User: What chemical problem does this site on a periplasmic heavy metal sensor from unclassified Gemmatimonadota pose for a 72-residue minibinder?

Target: MKRFLFVMLLALVSPALAAQTPADTSGDAEAEQLRQQIRERWNARVRQDLNLSDDQAAKLQGTEQKFTQQRVELAQRQRTVNEALRGQLQPGVAANSDSVRRLMDARDRNRTALAEIERNENREVSGYLTPVQQARYQMMREQLRRRIQEIREQRRRRSEMMGPRRAPRRPREAKPPRRRP

Starting binder: EDEDDIAALALDILQEVAKKAKEEDGDGLSDEDLLLLVYVFDFIFGDPNFSKYLSKETRDEFISLLKKILAK

In silico complex, binder last:
Amino acid sequence: MKRFLFVMLLALVSPALAAQTPADTSGDAEAEQLRQQIRERWNARVRQDLNLSDDQAAKLQGTEQKFTQQRVELAQRQRTVNEALRGQLQPGVAANSDSVRRLMDARDRNRTALAEIERNENREVSGYLTPVQQARYQMMREQLRRRIQEIREQRRRRSEMMGPRRAPRRPREAKPPRRRP
Amino acid sequence: EDEDDIAALALDILQEVAKKAKEEDGDGLSDEDLLLLVYVFDFIFGDPNFSKYLSKETRDEFISLLKKILAK
Repeated sequence: MKRFLFVMLLALVSPALAAQTPADTSGDAEAEQLRQQIRERWNARVRQDLNLSDDQAAKLQGTEQKFTQQRVELAQRQRTVNEALRGQLQPGVAANSDSVRRLMDARDRNRTALAEIERNENREVSGYLTPVQQARYQMMREQLRRRIQEIREQRRRRSEMMGPRRAPRRPREAKPPRRRP
Repeated sequence: EDEDDIAALALDILQEVAKKAKEEDGDGLSDEDLLLLVYVFDFIFGDPNFSKYLSKETRDEFISLLKKILAK
């Protein structure tokens, strides 16, 4: 009876299965390539739908990159403020009134800063788009906001119908909870 | 958690766009769908902290959905 010895040798051949994928870097280059493809398609579609010249299209790409970066940074700041407010208002926590006041003021300043970003972007765009081109561009951006709000509302309704929150498709293991601004 | 909400929102957006791309003729993405994809990348994949918190499996799912969408 020598077949069990052969089976044990197969069980010892698994060191390659322990290879860890660096979750923070695997697929980063591929995601960046896909991001570039999406931006290229968007740039081509906006050029077509607004009938932009090559010069107008190039300027709009630069404007979008600049102000999108400002919006992303502002959204990150607002997320930090909202998380801190949630922490002060947890059950069983003695909220600090001065901290809550400062956080509410910071949230209001961030809302004002968002409006300023939009005004600055509109002013920059008006330097090279015609009023009709600019109005069409703004309508596209408004439609995006409404659609995102609709998707969020649909998600909330599904969550309420299914009971407690469903785990997102993102796994929870290996998540490093280092949240220091 | 904010990151859980954002990740689930992004997957819902990608799945909706992928479904529409399959059901419509293959002429490409609507202006709204392209804007949704730009939003996903600008706010979700452009945040280095978001990428740090994704598992390989979740990141692979996002990439797979995007490839299906862009194959049109």

Expert: The site is largely helical and mixes arginines with hydrophobic residues such as Ile38, Trp42 and Leu144, so a binder must cover greasy patches while accommodating positive charge. All structures and binding effects here are computed from modelled interfaces, not measured. Mutations are the binder's, and each candidate is compared with the template, the best design so far.

User: What do Glu16→Gln and Leu37→Met do to affinity?

Expert: They raise predicted affinity, giving a new template. In helix 1, Gln16 trades a salt bridge with target Arg147 for hydrogen bonds to Arg147 and Gln154, and touches Ile151. In helix 2, Met37 meets target Ile38 as leucine does. The amide's wider contacts may help, but the pose shifts and neither mutation is isolated.

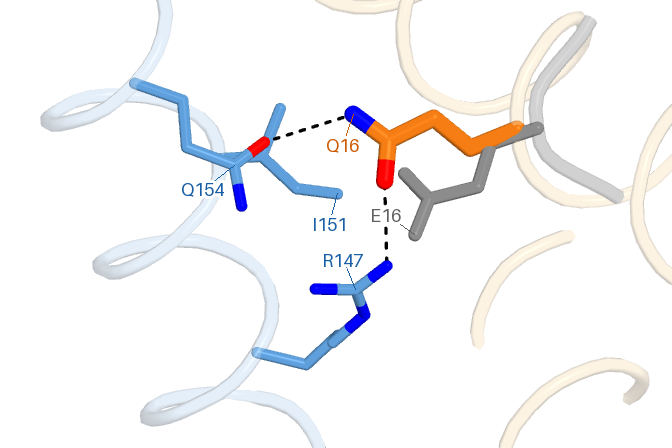
Glu16→Gln beside target Arg147, Ile151 and Gln154, with the old side chain gray, the new one orange and target residues blue. Each close-up shows one of several predicted models, with close polar atoms joined by dashes; the text goes by what most predictions agree on, which may be fewer bonds.

User: How would you categorise Leu9→Val with Val38→Trp?

Expert: Strongly affinity-reducing in the prediction, so the template stays. Val9, in helix 1, touches target Arg155 in place of Arg152. Trp38, in helix 2, still meets target Trp42, while binder Leu35 loses target Met140. The indole may be too bulky here.

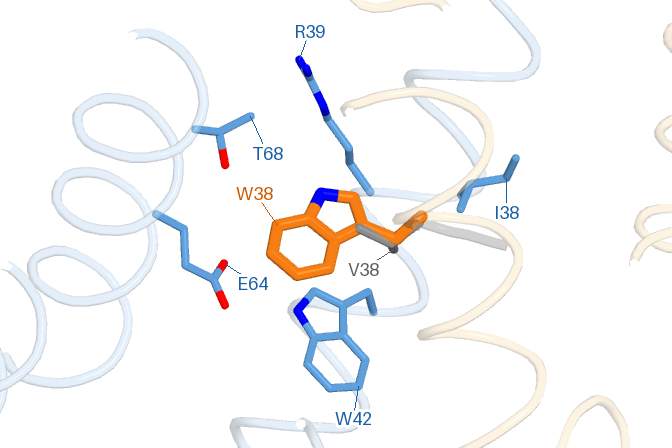
Val38→Trp with target Ile38, Arg39 and Trp42.

User: Are Ile13→Asp, Asp31→Lys and Phe41→Asp worth making?

Expert: Probably not; predicted binding falls sharply, and they are dropped. No reliable pose emerges, so only the old contacts offer clues. Ile13 covers target Ile151 and Phe41 covers target Leu34, Arg35 and Ile38, largely nonpolar surfaces where carboxylates may be costly. Lys31 would replace a salt bridge to target Arg45 with a like charge.

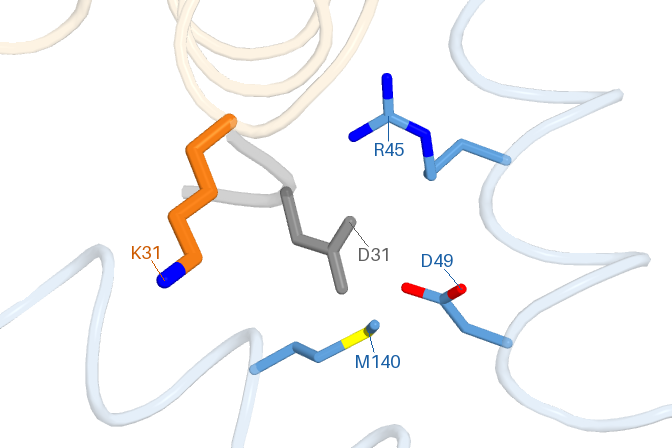
Asp31→Lys laid onto the template's pose, with target Arg45, Asp49 and Met140.

User: What happens to affinity with Asp31→Asn and Leu35→Phe?

Expert: Predicted affinity drops, and the template stands. Early in helix 2, Asn31 gives up the salt bridge to target Arg45 but hydrogen-bonds to it and to target Asp49, previously a nearby like charge. Phe35 keeps target Trp42, Arg141 and Leu144 but loses Met140. The pose shifts, perhaps because the rigid ring fits poorly.

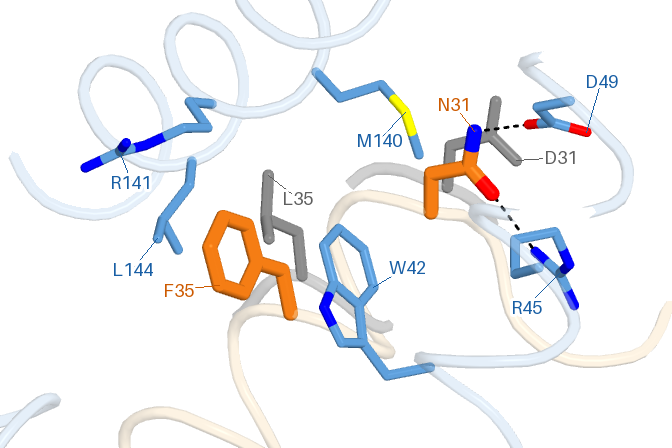
Asp31→Asn and Leu35→Phe with target Trp42, Arg45, Asp49, Met140 and Leu144.

User: Where do Glu32→Gln, Leu34→Tyr and Asn49→Gln fall?

Expert: They are predicted to reduce affinity and are not kept. In helix 2, binder Leu34 lies against target Arg41, Trp42 and Arg45, whereas tyrosine retains only Arg41. Gln32 loosens the contact with target Gln143, and Gln49 in helix 3 merely grazes target Thr80. Losing the Trp42 contact is one plausible cost.

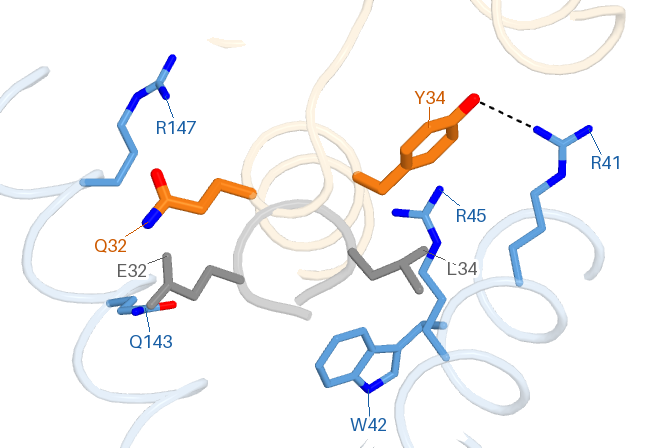
Leu34→Tyr and Glu32→Gln with target Arg41, Trp42, Arg45 and Gln143.

User: Would Gln16→Asn, Asp31→Asn and Leu70→Phe pay off?

Expert: Probably not; a large loss of binding is predicted, so the template holds. The shorter Asn16 loses the hydrogen bonds to target Arg147 and Gln154. In helix 4, Phe70 loses leucine's contact with target Gln37 and the backbone hydrogen bond to Arg41. Asn31 again bonds to target Arg45 and Asp49. The loss may build up from both ends of the binder.

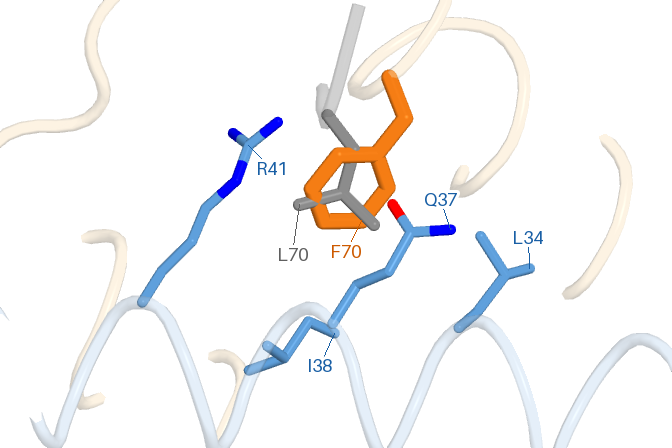
Leu70→Phe with target Leu34, Gln37, Ile38 and Arg41.

User: How do Glu1→Gln, Gly46→Val and Arg59→Lys affect affinity?

Expert: Predicted affinity holds steady, and they are left behind. Position 1 has no lasting target contact either way. Val46, in helix 2, settles against target Val72. Lys59, in helix 4, bonds to the backbone of target Asp24 and pairs with Asp28, where arginine only skims the nearby loop. The added contacts bring no evident gain.

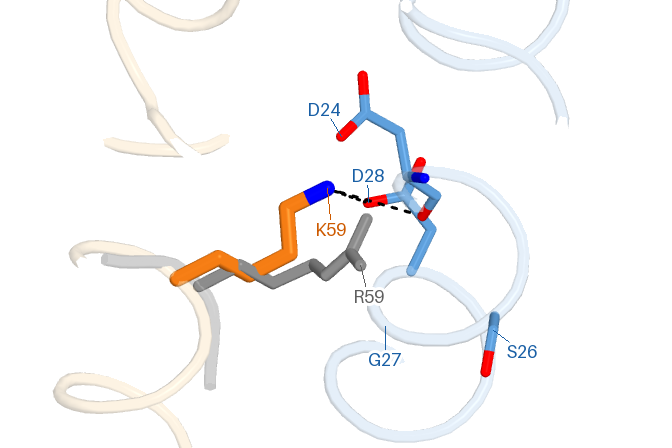
Arg59→Lys with target Asp24, Ser26, Gly27 and Asp28.

User: Which category fits Asp5→His with Glu32→Lys?

Expert: Strongly affinity-reducing, as modelled; neither is retained. The direct contacts explain little: loop position 5 still grazes target Arg155, and position 32 still meets target Gln143. The pose shifts, and removing acids while adding a lysine probably suits this arginine-rich surface badly.

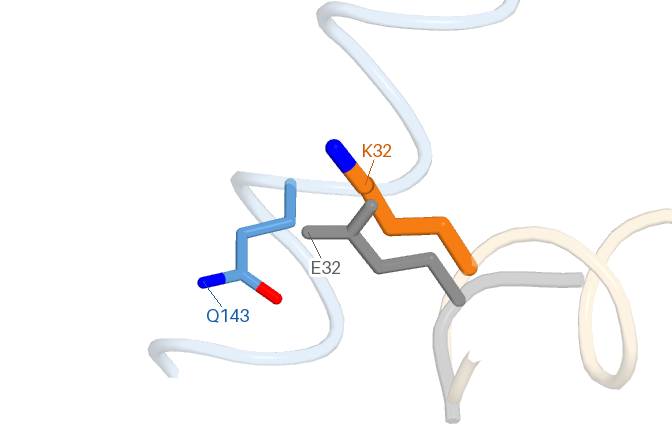
Glu32→Lys beside target Gln143.

User: Is it worth trying Asp31→Ala, Leu35→Gln and Leu66→Ile?

Expert: Probably, yes. A gain in binding is predicted, and this becomes the template. Ala31 still touches target Arg45, without the salt bridge or the like charge near target Asp49. Gln35 keeps target Trp42, Met140 and Leu144, losing Arg141. Ile66, in helix 4, stays on target Leu34. Charge relief may help, but Asn31 offers that too in weaker-scoring candidates, so the credit is unresolved.

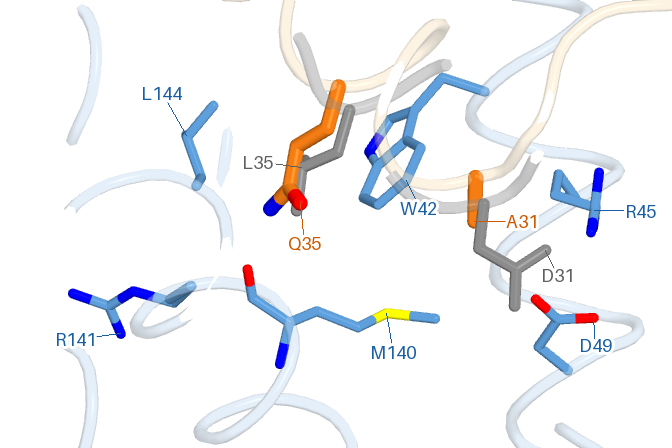
Leu35→Gln and Asp31→Ala with target Trp42, Arg45, Asp49, Met140 and Leu144.

User: What do Ala8→Gly, Phe43→Tyr and Asn49→Asp do to affinity?

Expert: Nothing meaningful is predicted, so the template remains. Gly8, in helix 1, makes a backbone hydrogen bond to target Arg155, which alanine only brushes. Tyr43, in helix 2, rests on target Arg71 and Val72, where phenylalanine just grazes Arg79. Position 49 stays clear of the target. Glycine's cost to a helix could offset the gains.

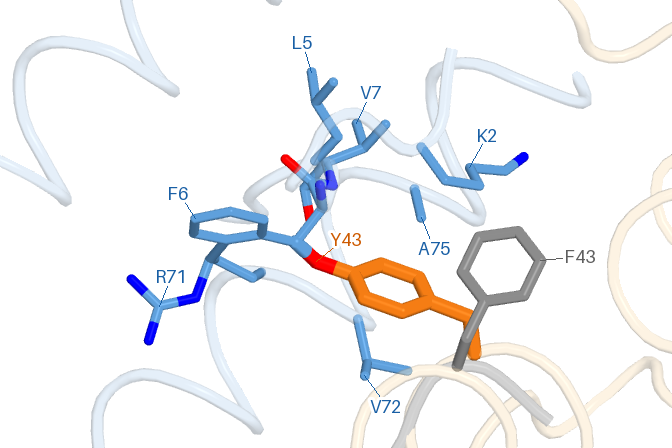
Phe43→Tyr with target Arg71, Val72 and Ala75.

User: How do you classify Glu3→Pro, Tyr39→Phe and Phe41→Ala?

Expert: As affinity-enhancing in the prediction; all are carried forward. Pro3, in the opening loop, skims target Arg86 as before, and Phe39 in helix 2 keeps target Ile148. Ala41 retains only target Arg35, yet in the shifted pose binder Val38 gains target Ile38 and binder Asp42 pairs with Arg35. Removing the ring may let helix 2 seat better, though this is not isolated.

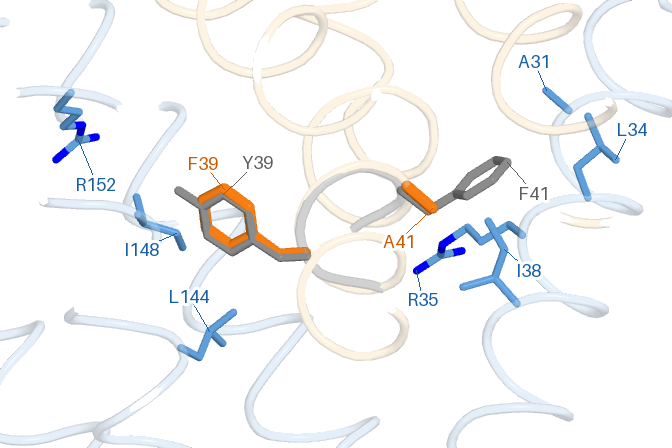
Phe41→Ala and Tyr39→Phe with target Leu34, Arg35, Ile38 and Ile148.

User: Are Met37→Phe and Ala41→Gly worthwhile?

Expert: Probably not; binding is predicted to fall, and the template is unchanged. Phe37 meets target Ile38 as methionine does, while Gly41 has only a faint hold on target Arg35. Losing the methyl group may both thin the packing and loosen helix 2.

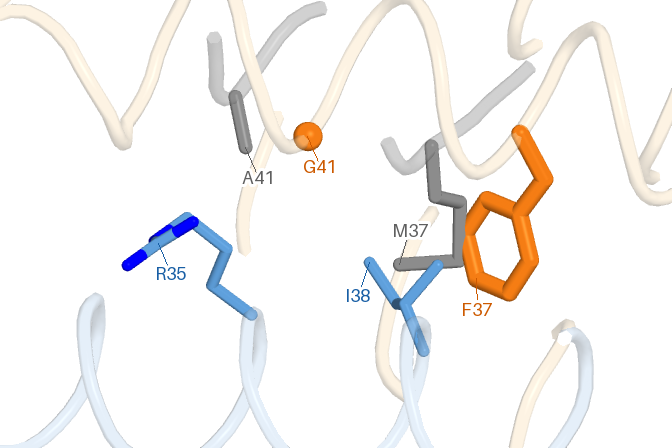
Ala41→Gly and Met37→Phe with target Arg35 and Ile38.

User: What is the effect of Gln16→Tyr and Val38→Leu?

Expert: Predicted affinity is about level, so neither is adopted. Tyr16 keeps the hydrogen bond to target Arg147 and lies along it, but loses Gln154. Leu38 adds target Arg39 to valine's contacts with Ile38 and Trp42. Modest aliphatic growth seems tolerable here.

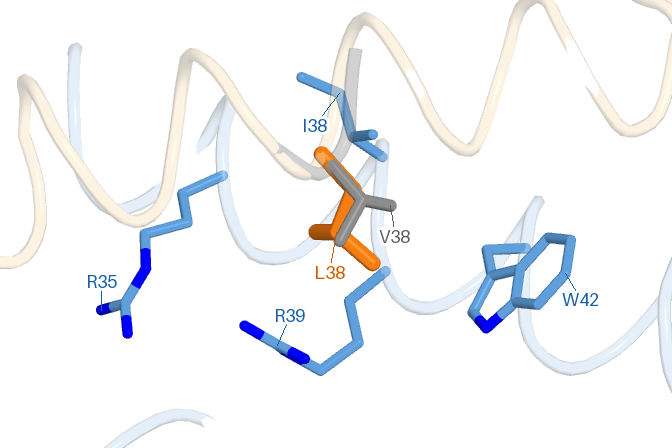
Val38→Leu with target Ile38, Arg39 and Trp42.

User: Which class do Asp42→Gln and Ile66→Phe belong in?

Expert: Affinity-reducing, by prediction, and the template stays. Gln42, in helix 2, still touches target Thr68 but forfeits the salt bridges to Arg35 and Arg39. Phe66 meets target Leu34 and Ile38, as isoleucine does. The missing charge is the likelier cause.

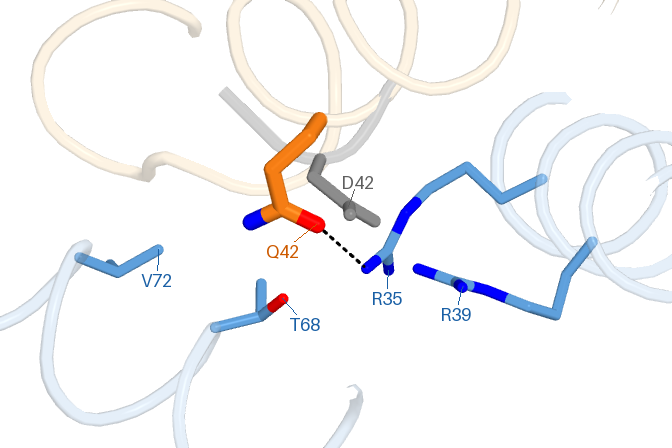
Asp42→Gln with target Arg35, Arg39 and Thr68.

User: Is there value in Leu9→Val, Glu32→Asp and Asp47→Glu?

Expert: Not for binding; no real change is expected, and they are set aside. Val9 keeps target Arg152 but loses Ile151 and Arg155. Asp32 trades a salt bridge with target Arg147 for a hydrogen bond to Gln143. Loop residue Glu47 loses target Gln76 and Arg79. The pose shifts, bringing binder Pro3 onto target Arg155 and Arg156, which may compensate. Val9's tolerance here casts suspicion on Trp38 in their earlier pairing.

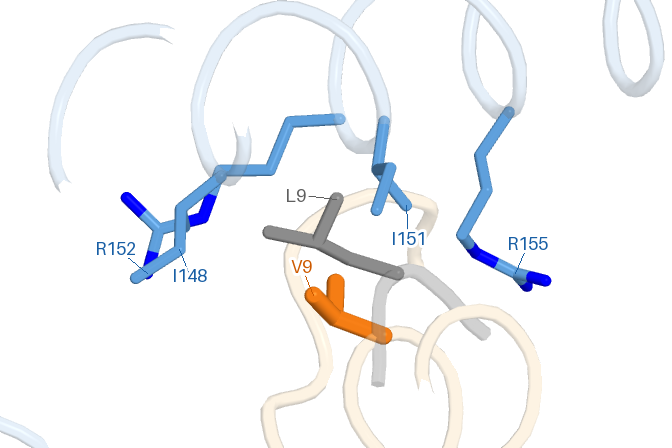
Leu9→Val with target Ile151, Arg152 and Arg155.

User: What do Phe43→Tyr and Phe50→Val do to affinity?

Expert: They raise predicted affinity, making this the template. Tyr43 keeps target Val72 and Ala75 but loses Arg71, and Val50 in helix 3 largely withdraws from target Arg79. Meanwhile binder Asp2 and Asp4 pair with target Arg86. Tyr43 also appears in a neutral candidate, so Val50 may matter more, but the backgrounds differ.

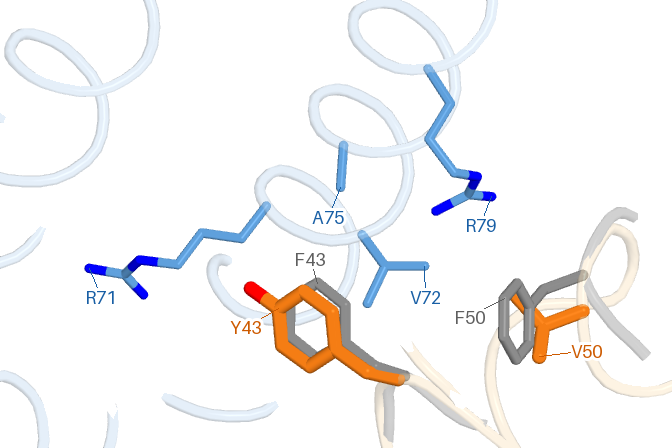
Phe43→Tyr and Phe50→Val with target Val72, Ala75 and Arg79.

User: Which design is best overall?

Expert: That last template, which has a confidently modelled interface and is predicted to bind far better than the start.

Final binder: EDPDDIAALALDILQQVAKKAKEEDGDGLSAEDLQLMVFVADYIFGDPNVSKYLSKETRDEFISLIKKILAK

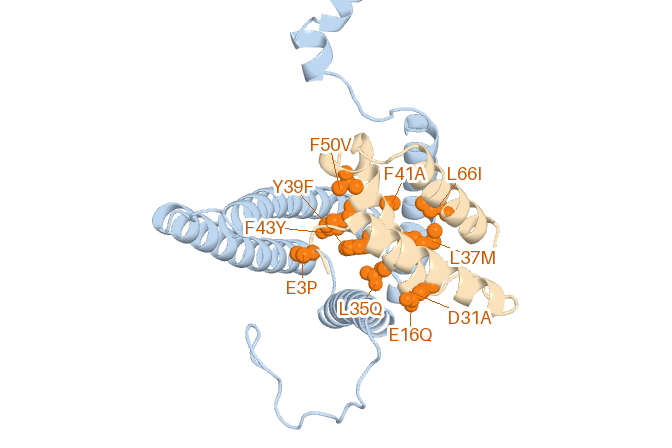
The final complex, with the target pale blue, the binder pale orange and side chains that differ from the start as orange spheres.

User: What does this target want from a binder?

Expert: The predictions favor a largely hydrophobic helix 2 edged with acids, though mutations come in groups and single preferences remain inferences. Binder Leu34, Gln35, Leu36, Met37, Val38 and Phe39 cover the region around target Ile38, Trp42, Leu144 and Ile148. Alanine suits binder positions 31 and 41, and a medium aliphatic suits 38. Flanking these, binder Ile13 covers target Ile151, while Ile66 and Leu70 meet target Ile38.

Among polar groups, they favor an acid at binder position 42 for target Arg35 and Arg39, and a side chain at 16 long enough to hydrogen-bond to target Arg147. Binder Asp12 and Glu32 add salt bridges along that same target helix.

They disfavor lysine at binder positions 31 and 32, acids at 13 and 41, glycine at 41, tryptophan at 38, and aromatic replacements at 34, 35 and 70.